The starting design is an antibody Fv modelled against a MazF family transcriptional regulator from Pseudonocardiales. Every structure and binding outcome described here comes from computation, and none has been measured.

Starting design: VH: QVQLVQSGAEVKKPGSSVKVSCKASGGSGTFFRISWVRQAPGQGLEYLGYIGLKNGYTNYNEKFKGRVTITADKSTSTAYMELSSLRSEDTAVYYCARLGNGGGSGEPSKGVWGQGTMVTVSS VL: DVVMTQSPLSLPVTLGQPASISCRSSQSLVNYNGYIFLNWFQQRPGQSPRRLIYKASNRASGVPDRFSGSGSGTDFTLKISRVEAEDVGVYYCMQELRLPPTFGQGTKLEIK

Target: MSTPAGRVQYGQVWVSRDEVMGPMNYLVVSSDAYNDAFGDRRIIAVEVDSRAVYEGTYREPIIDAGTAMLDRIVWVARSALQEQVAELHPHRHAAVAEQLRELIGN

Predicted complex (target, then binder):
């Protein structure tokens, strides 16, 4: 079993395999600057609903991964992220970032 | 439509190695897992390992204790499976396949399996 | 490893009659948000396997609607409502919740 090296980037979807919960998908939402500074240890992400791909308020569809739940913001250890399985489409990068800013700040 | 095309049949002596290729075409290969499964004559399916083409992540069936090595060439969307220290019981058809993407919700492609590569190990 | 146990291993069926294949896993195949990591494959004589069912109950593209899957947790069933001659082959269940993915032993369906 191998663990990939390297830093994660905003917009990547990674799977984490937990022995109890099974595989879980996370959309990386921390900035590239944050990932450069802290990405060896921690990543800020949102949980991805892997049951279906759909749209909704604070629900961003991601083909082959599910639906990112933008209000389900978490931090995960970098070592928990094993494999990149999808990505947020580049055309969606700005819109998703704006929604996250709306959720957290004023 | 994704297609998986494998290299041709091989006849090998015990103790040697075999390397089988699997080229993916007709779709996005960058997030595409290629899994390897074998089937001995008259027997069931046995998982060997997979590789994720985007970042090279691998998983191996521990049963093979380091005899299997799976690699990929991302630029050609080709995966390779090498099995070393061959024994007669390694005689099987070796398939590459897209089994799943590791937890995603999308339909795994339509049971896409390569055509199989017969590897015969005999003296 | 997750052990997958199929029953029966040999299934002779009369054309036009229903068939049912059972698959049992040694642990639950449901992840944290309800995704069921159970798949069914069909291997016709002399061919590569093909996917029939994913997520326990979803038919793969191009699979006839006479095939259906059901179950959750550890007990799963593949049903064929009316067996046709082209359905001859071996059927495998497979889990992919835990690494390594594991297959059932296979169920050989034959026309009697």
């Amino acid at each position: 079993m191998s663990t990939p090296a390297g830093r994660v980037q905003y917009g990547q979807v990674w799977v984490s395999r937990d022995e109890v919960m099974g595989p879980m998908n996370y959309l990386v939402v921390s900035s590239d600057a944050y990932n450069d500074a802290f990405g060896d240890r921690r990543i800020i992400a949102v949980e991805v609903d892997s049951r279906a791909v759909y749209e909704g308020t604070y629900r961003e569809p991601i083909i082959d991964a599910g639906t990112a739940m933008l209000d389900r913001i978490v931090w995960v250890a970098r070592s928990a992220l094993q494999e990149q399985v999808a990505e947020l489409h580049p055309h969606r990068h700005a819109a998703v970032a704006e929604q996250l800013r709306e959720l957290i700040g004023n | 439509q994704v297609q998986l095309v494998q290299s041709g049949a091989e006849v090998k002596k015990p103790g040697s190695s075999v390397k089988v290729s699997c080229k993916a075409s007709g779709g996005s290969g960058t997030f595409f897992r290629i899994s390897w499964v074998r089937q001995a004559p008259g027997q069931g399916l046995e998982y060997l390992g997979y590789i994720g083409l985007k970042n090279g992540y691998t998983n191996y069936n521990e049963k093979f204790k380091g005899r299997v090595t799976i690699t990929a060439d991302k630029s050609t969307s080709t995966a390779y499976m090498e099995l070393s220290s061959l024994r007669s019981e390694d005689t099987a058809v070796y398939y590459c396949a897209r089994l799943g993407n590791g937890g995603g919700s999308g339909e795994p492609s339509k049971g896409v399996w390569g055509q199989g590569t017969m590897v015969t190990v005999s003296s | 490893d997750v052990v997958m146990t199929q029953s029966p291993l040999s299934l002779p069926v009369t054309l036009g009659q229903p068939a049912s294949i059972s698959c049992r896993s040694s642990q639950s195949l449901v992840n944290y948000n309800g995704y069921i990591f159970l798949n069914w494959f069909q291997q016709r004589p002399g061919q590569s396997p093909r996917r029939l069912i994913y997520k326990a109950s979803n038919r793969a593209s191009g699979v006839p609607d006479r095939f259906s899957g059901s179950g959750s947790g550890t007990d799963f069933t593949l049903k064929i409502s009316r067996v046709e001659a082209e359905d001859v082959g071996v059927y495998y269940c497979m889990q992919e919740l835990r690494l390594p993915p594991t297959f059932g032993q296979g169920t050989k369906l034959e026309i009697k």

Numbering runs sequentially along each chain, and binder residues are labelled heavy or light. The heavy chain lies against the target strand from Q82 to E87, where heavy R33 and Y50 both engage target E83, while CDR-H3 reaches target N25, S50 and D64. The light chain covers the target stretch from R17 to M24 and the loop carrying S50 and R51.

## Variant 1: heavy R98→N

Heavy R98, at the base of CDR-H3, only grazes target D64. Changing it to asparagine is predicted to destabilize the complex relative to the starting design. No reliable pose emerges. So faint a contact hardly explains the loss, though a large side chain here may help support the loop.

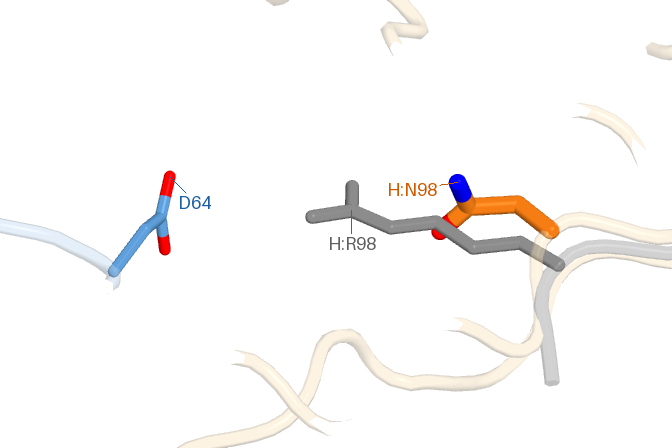
Heavy R98→N overlaid on the earlier pose near target D64, with the old side chain gray, the new one orange and target residues blue. Only one of the repeated predictions is pictured each time, with dashes for its possible hydrogen bonds; the text counts only contacts that most of the models share.

## Variant 2: heavy R33→G and G103→Q

Heavy R33 in CDR-H1 forms a salt bridge with target E83, close to the like charge of target R17. Heavy G103 in CDR-H3 hydrogen-bonds through its backbone to target N25. With glycine and glutamine in their respective places, the binder is expected to grip worse, and its placement becomes uncertain. Losing the salt bridge or crowding the loop could each be responsible.

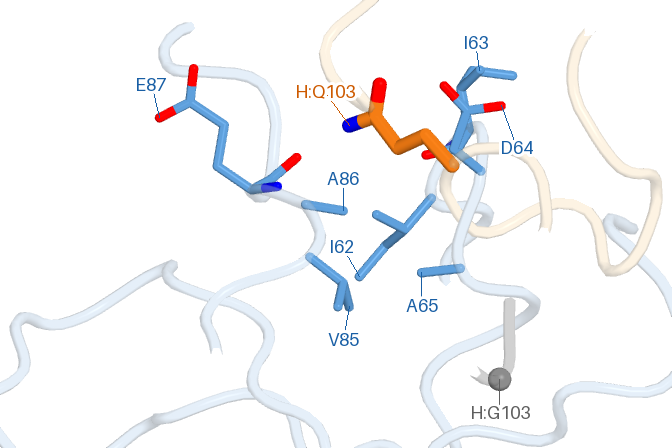
Heavy G103→Q overlaid on the earlier pose, with target I62 to A65 and V85 to E87.

## Variant 3: heavy G56→D and light Y35→D

Heavy G56 in CDR-H2 has no lasting target contact, and light Y35 in CDR-L1 only brushes target S50 and R51. With aspartate at both, the predicted binding outlook is strongly positive, and this becomes the running best.

Light D35 hydrogen-bonds to target S50 and rests against R51, plausibly suiting this polar loop better than a bulky ring. Heavy D56 makes no steady contact, but neighbouring heavy N55 now meets target W14 and the Q82 backbone, and heavy F32 meets target Q84. Neither edit can be credited alone.

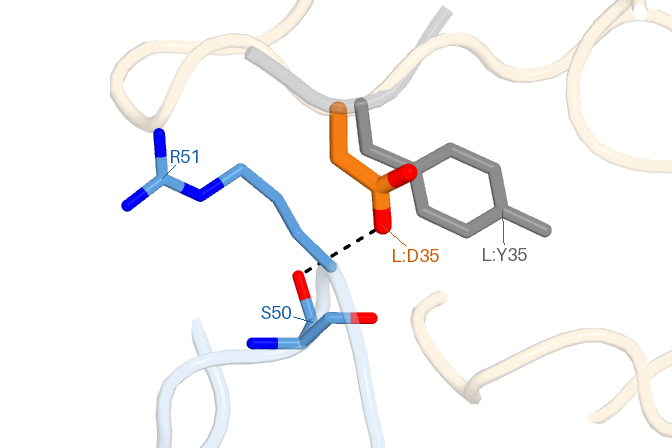
Light Y35→D beside target S50 and R51.

## Variant 4: heavy R98→Y

In the running best, heavy R98 forms a salt bridge with target D64. After the change to tyrosine, the binder likely binds as before, so arginine stays. Tyrosine finds no steady partner, which suggests that the bridge is dispensable and that tyrosine supplies bulk that asparagine lacks.

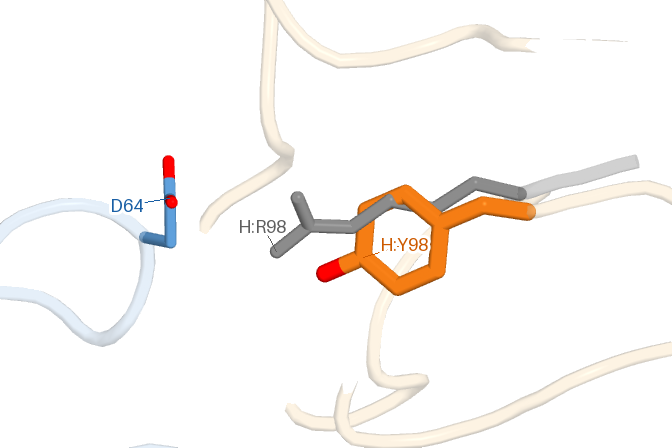
Heavy R98→Y near target D64.

## Variant 5: light N31→I and Y32→H

In CDR-L1, light N31 hydrogen-bonds to the backbone of target P23. Light Y32 lies against target M21 and M24, sharing a backbone hydrogen bond with M21. If isoleucine and histidine are introduced, predicted binding stays about the same, and the pair is not kept.

Light I31 makes only glancing contacts, while light H32 still touches both methionines. That preserved packing may matter more than the lost hydrogen bonds.

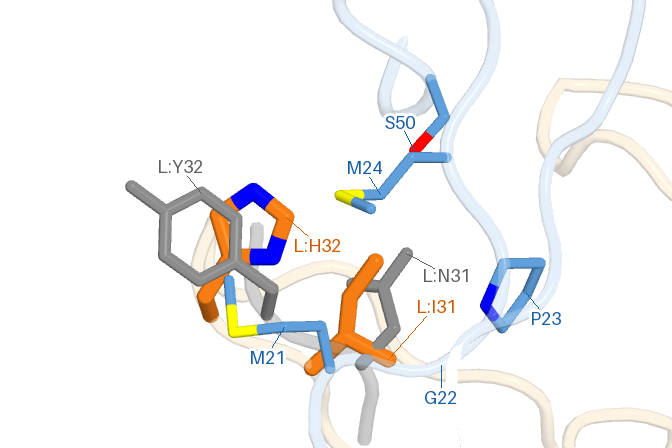
Light N31→I and Y32→H with target M21 to M24 and S50.

## Variant 6: light D35→T

Light D35 hydrogen-bonds to target S50 and leans on R51. With threonine, computed affinity improves over the running best, and the edit is carried forward.

Threonine keeps the bond to target S50, while light K55 shifts its hydrogen bond from the backbone of target S50 to that of R51. A negative charge therefore seems unnecessary here, and a compact hydroxyl side chain may let the loops settle better.

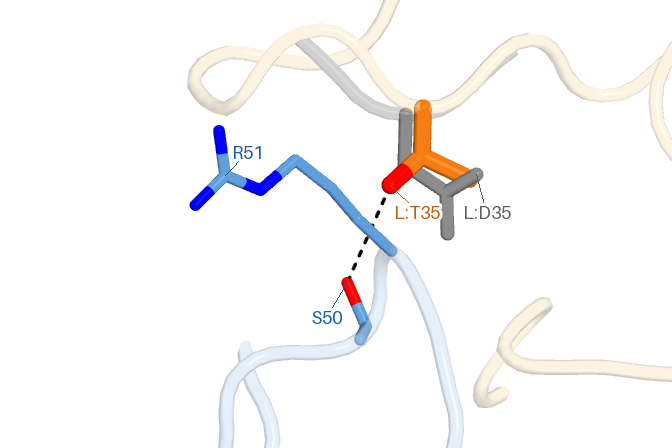
Light D35→T beside target S50 and R51.

## Variant 7: heavy Y57→N

Heavy Y57 in CDR-H2 hydrogen-bonds to target Q82 and lies across Q82 and E83. Asparagine here destabilizes the modelled complex, so tyrosine stays.

Heavy N57 touches and hydrogen-bonds to target E83, but the contact with Q82 disappears, as does the packing of heavy Y50 against E83. A small amide probably cannot replace the ring's broad coverage of the strand.

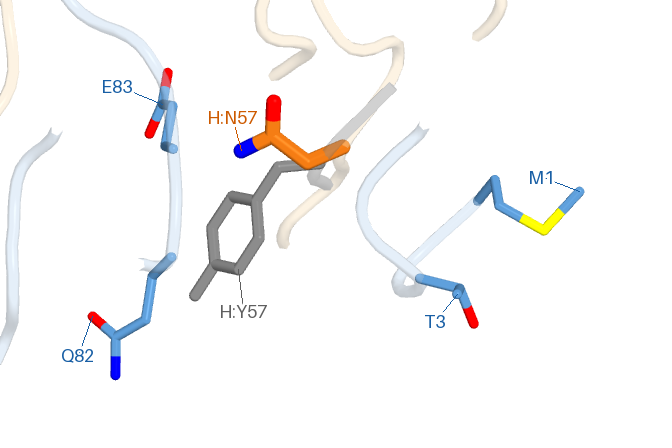
Heavy Y57→N with target M1, T3, Q82 and E83.

## Variant 8: heavy N55→R

Heavy N55, also in CDR-H2, sits against target W14 and hydrogen-bonds to the backbone of target Q82 and Q84. With arginine, the binder is predicted to grip far worse, and no dependable pose is found. A short amide suits close approach to a strand backbone, where a long, charged side chain probably does not fit.

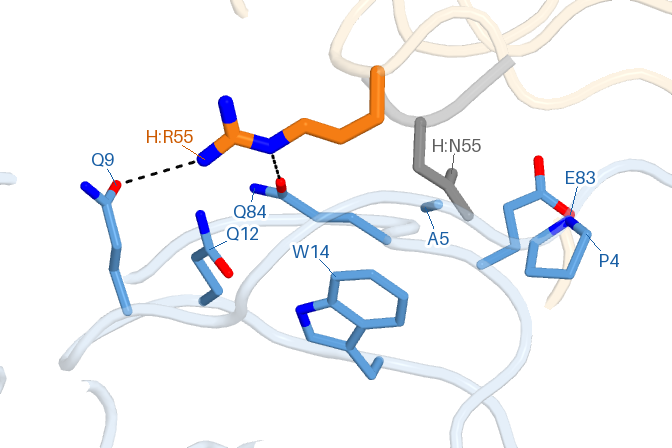
Heavy N55→R among target residues including W14, E83 and Q84.

## Variant 9: light T35→Q

Light T35 hydrogen-bonds to target S50. The binding outlook for glutamine is likely neutral, and threonine is retained.

Glutamine preserves the bond and adds packing against target S50 and R51, while heavy S105 loses touch with target A65. These changes may cancel, and the position appears to accept polar side chains of different lengths.

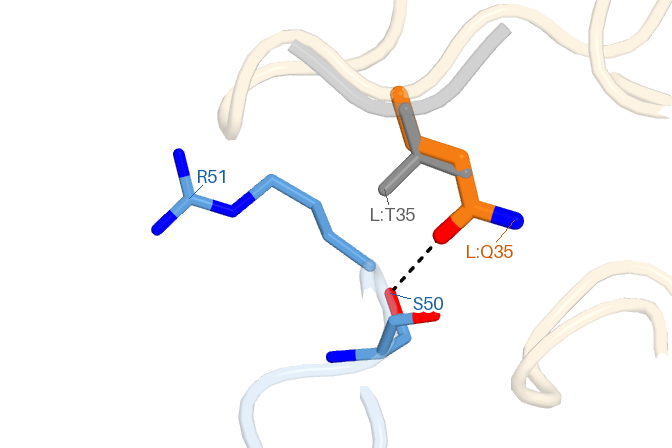
Light T35→Q beside target S50 and R51.

## Variant 10: heavy Y50→A

Heavy Y50 in CDR-H2 presses against target E83 and hydrogen-bonds to it. If alanine is introduced, binding is expected to weaken.

Alanine has no steady target contact, and heavy N55 loses its hold on target W14 and Q82. A new salt bridge from heavy K54 to target E87 does not make up the difference. The tyrosine may both secure target E83 and position its own loop.

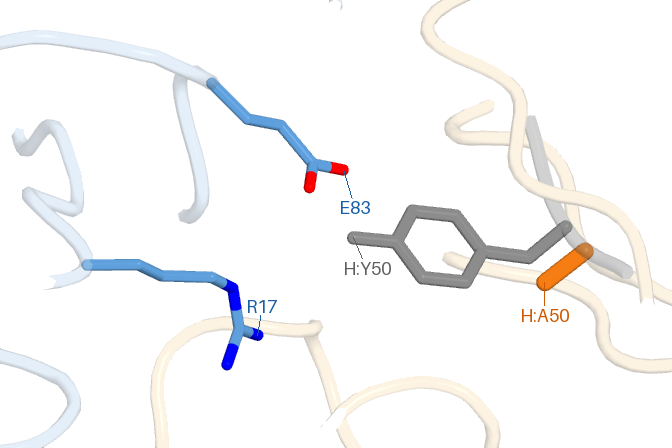
Heavy Y50→A with target R17 and E83.

## Variant 11: light N31→Y

Light N31 nestles against target P23 and hydrogen-bonds to its backbone. After the change to tyrosine, the binder likely binds much more loosely, and it cannot be placed with confidence. Because isoleucine is tolerated here alongside light Y32→H, crowding by the ring is a likelier cause than the missing hydrogen bond.

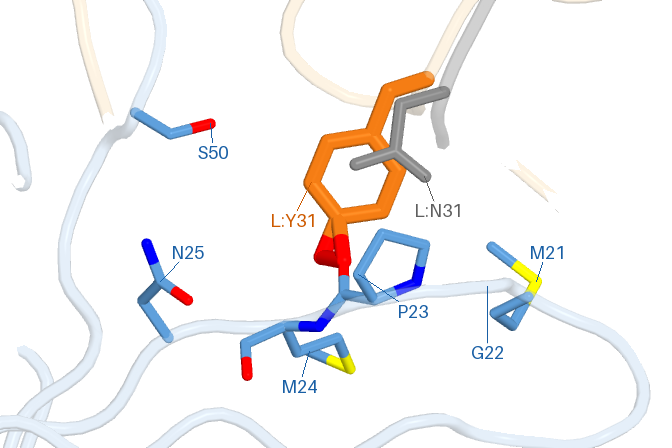
Light N31→Y with target M21 to N25 and S50.

## Variant 12: light L97→R

Light L97 in CDR-L3 makes a nonpolar contact with target P23. With arginine, computed affinity declines sharply from the running best.

Light R97 hydrogen-bonds to the backbone of target V20 and M21, and through its own backbone to target R17. However, the proline packing is gone, as are heavy-chain contacts with target D64 and Q82. The new bonds probably fail to repay the cost of taking a charged group out of water.

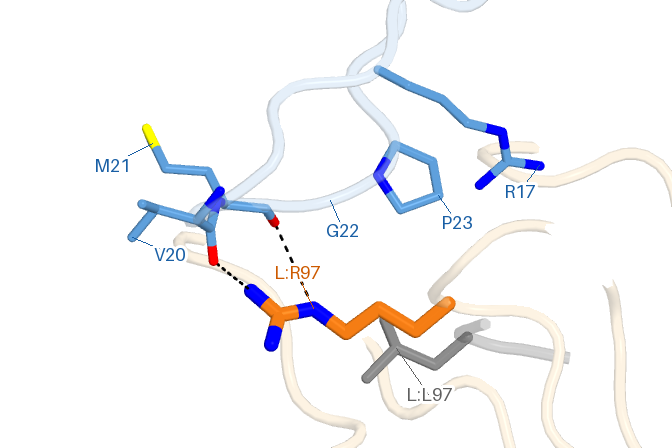
Light L97→R with target R17 and V20 to P23.

## Variant 13: heavy R33→Y and G103→A

Heavy R33 pairs with target E83, while heavy G103 now only skims target N25 and S50. Replacing them with tyrosine and alanine is predicted to destabilize the complex severely, leaving no trustworthy pose. Tyrosine restores bulk without charge, so the missing salt bridge is again a suspect, although alanine could also strain the glycine-rich loop.

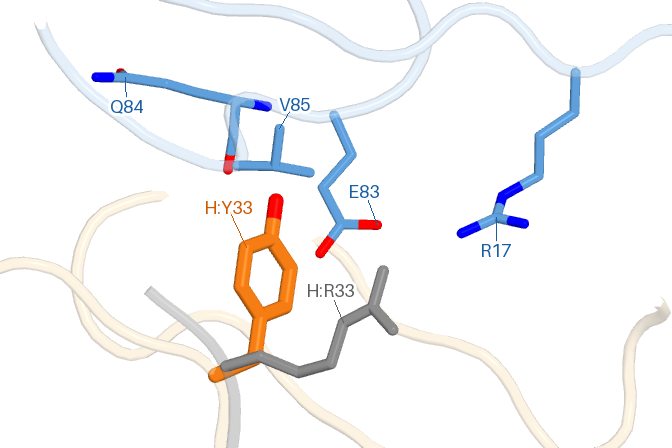
Heavy R33→Y overlaid on the earlier pose, with target R17 and E83 to V85.

## Variant 14: light L97→F

Light L97 rests on target P23. With phenylalanine, the binder is predicted to grip better, and this becomes the running best.

The ring covers target G22 as well as P23, and light N31 and T35 gain packing against target G22 and S50, respectively. Light F97 also makes a backbone hydrogen bond to target R17, but so does arginine at this position. The likelier advantage is a flat, nonpolar face against the glycine and proline.

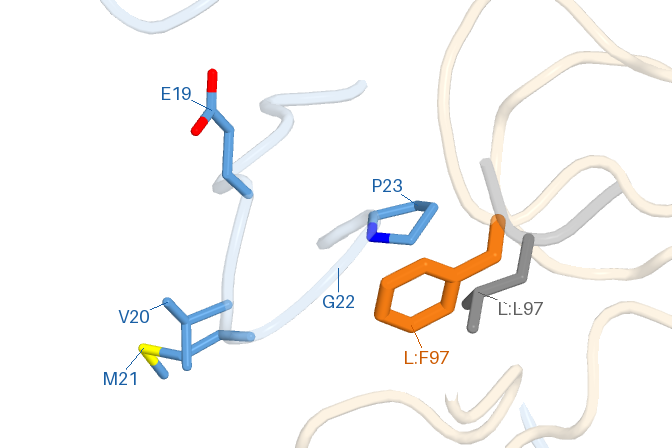
Light L97→F with target E19 to P23.

## Variant 15: heavy R33→N

Heavy R33 still bridges to target E83 beside target R17. If asparagine alone is introduced, predicted binding weakens greatly, and the pose is unresolved. This edit isolates the arginine, suggesting that its reach and attraction to the glutamate outweigh any repulsion from target R17.

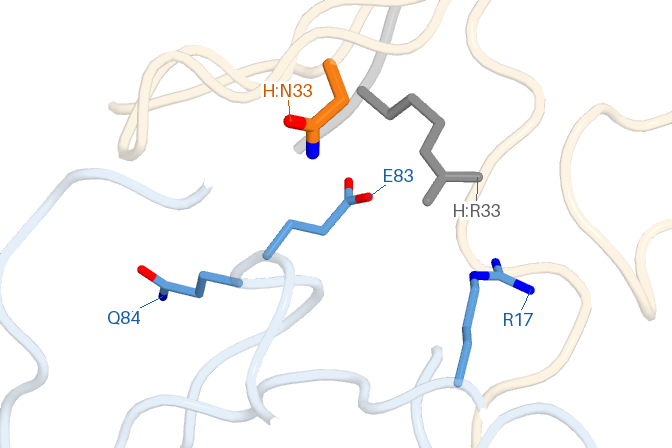
Heavy R33→N overlaid on the earlier pose, with target R17, E83 and Q84.

## The final design

Variant 14 is the best overall, carrying heavy G56→D, light Y35→T and light L97→F. It is predicted to bind far better than the starting design, with moderate confidence in the modelled interface.

Final design: VH: QVQLVQSGAEVKKPGSSVKVSCKASGGSGTFFRISWVRQAPGQGLEYLGYIGLKNDYTNYNEKFKGRVTITADKSTSTAYMELSSLRSEDTAVYYCARLGNGGGSGEPSKGVWGQGTMVTVSS VL: DVVMTQSPLSLPVTLGQPASISCRSSQSLVNYNGTIFLNWFQQRPGQSPRRLIYKASNRASGVPDRFSGSGSGTDFTLKISRVEAEDVGVYYCMQEFRLPPTFGQGTKLEIK

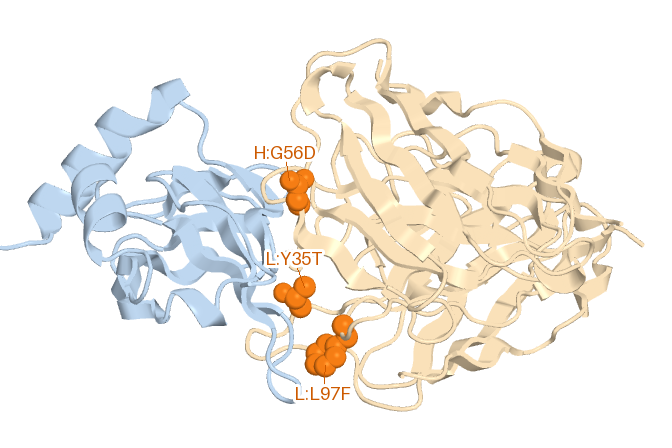
The final complex, with the target pale blue, the binder pale orange and side chains that differ from the start as orange spheres.

## What this target wants

Around target E83, the predictions favor a long, positive side chain at heavy 33, tyrosines at heavy 50 and 57, and a short amide at heavy 55. Heavy 98 accepts arginine or tyrosine, and the contribution of heavy D56 is never isolated.

Against target G22 and P23, they favor a nonpolar side chain at light 97, with phenylalanine ahead of leucine, and a modestly sized one at light 31. A ring at light 32 covers target M21 and M24. Beside target S50, light 35 does best with a neutral hydrogen-bonding residue such as threonine or glutamine.

The predictions argue against replacing heavy R33, shrinking heavy Y50, Y57 or R98, putting arginine at heavy 55 or light 97, and putting tyrosine at light 31.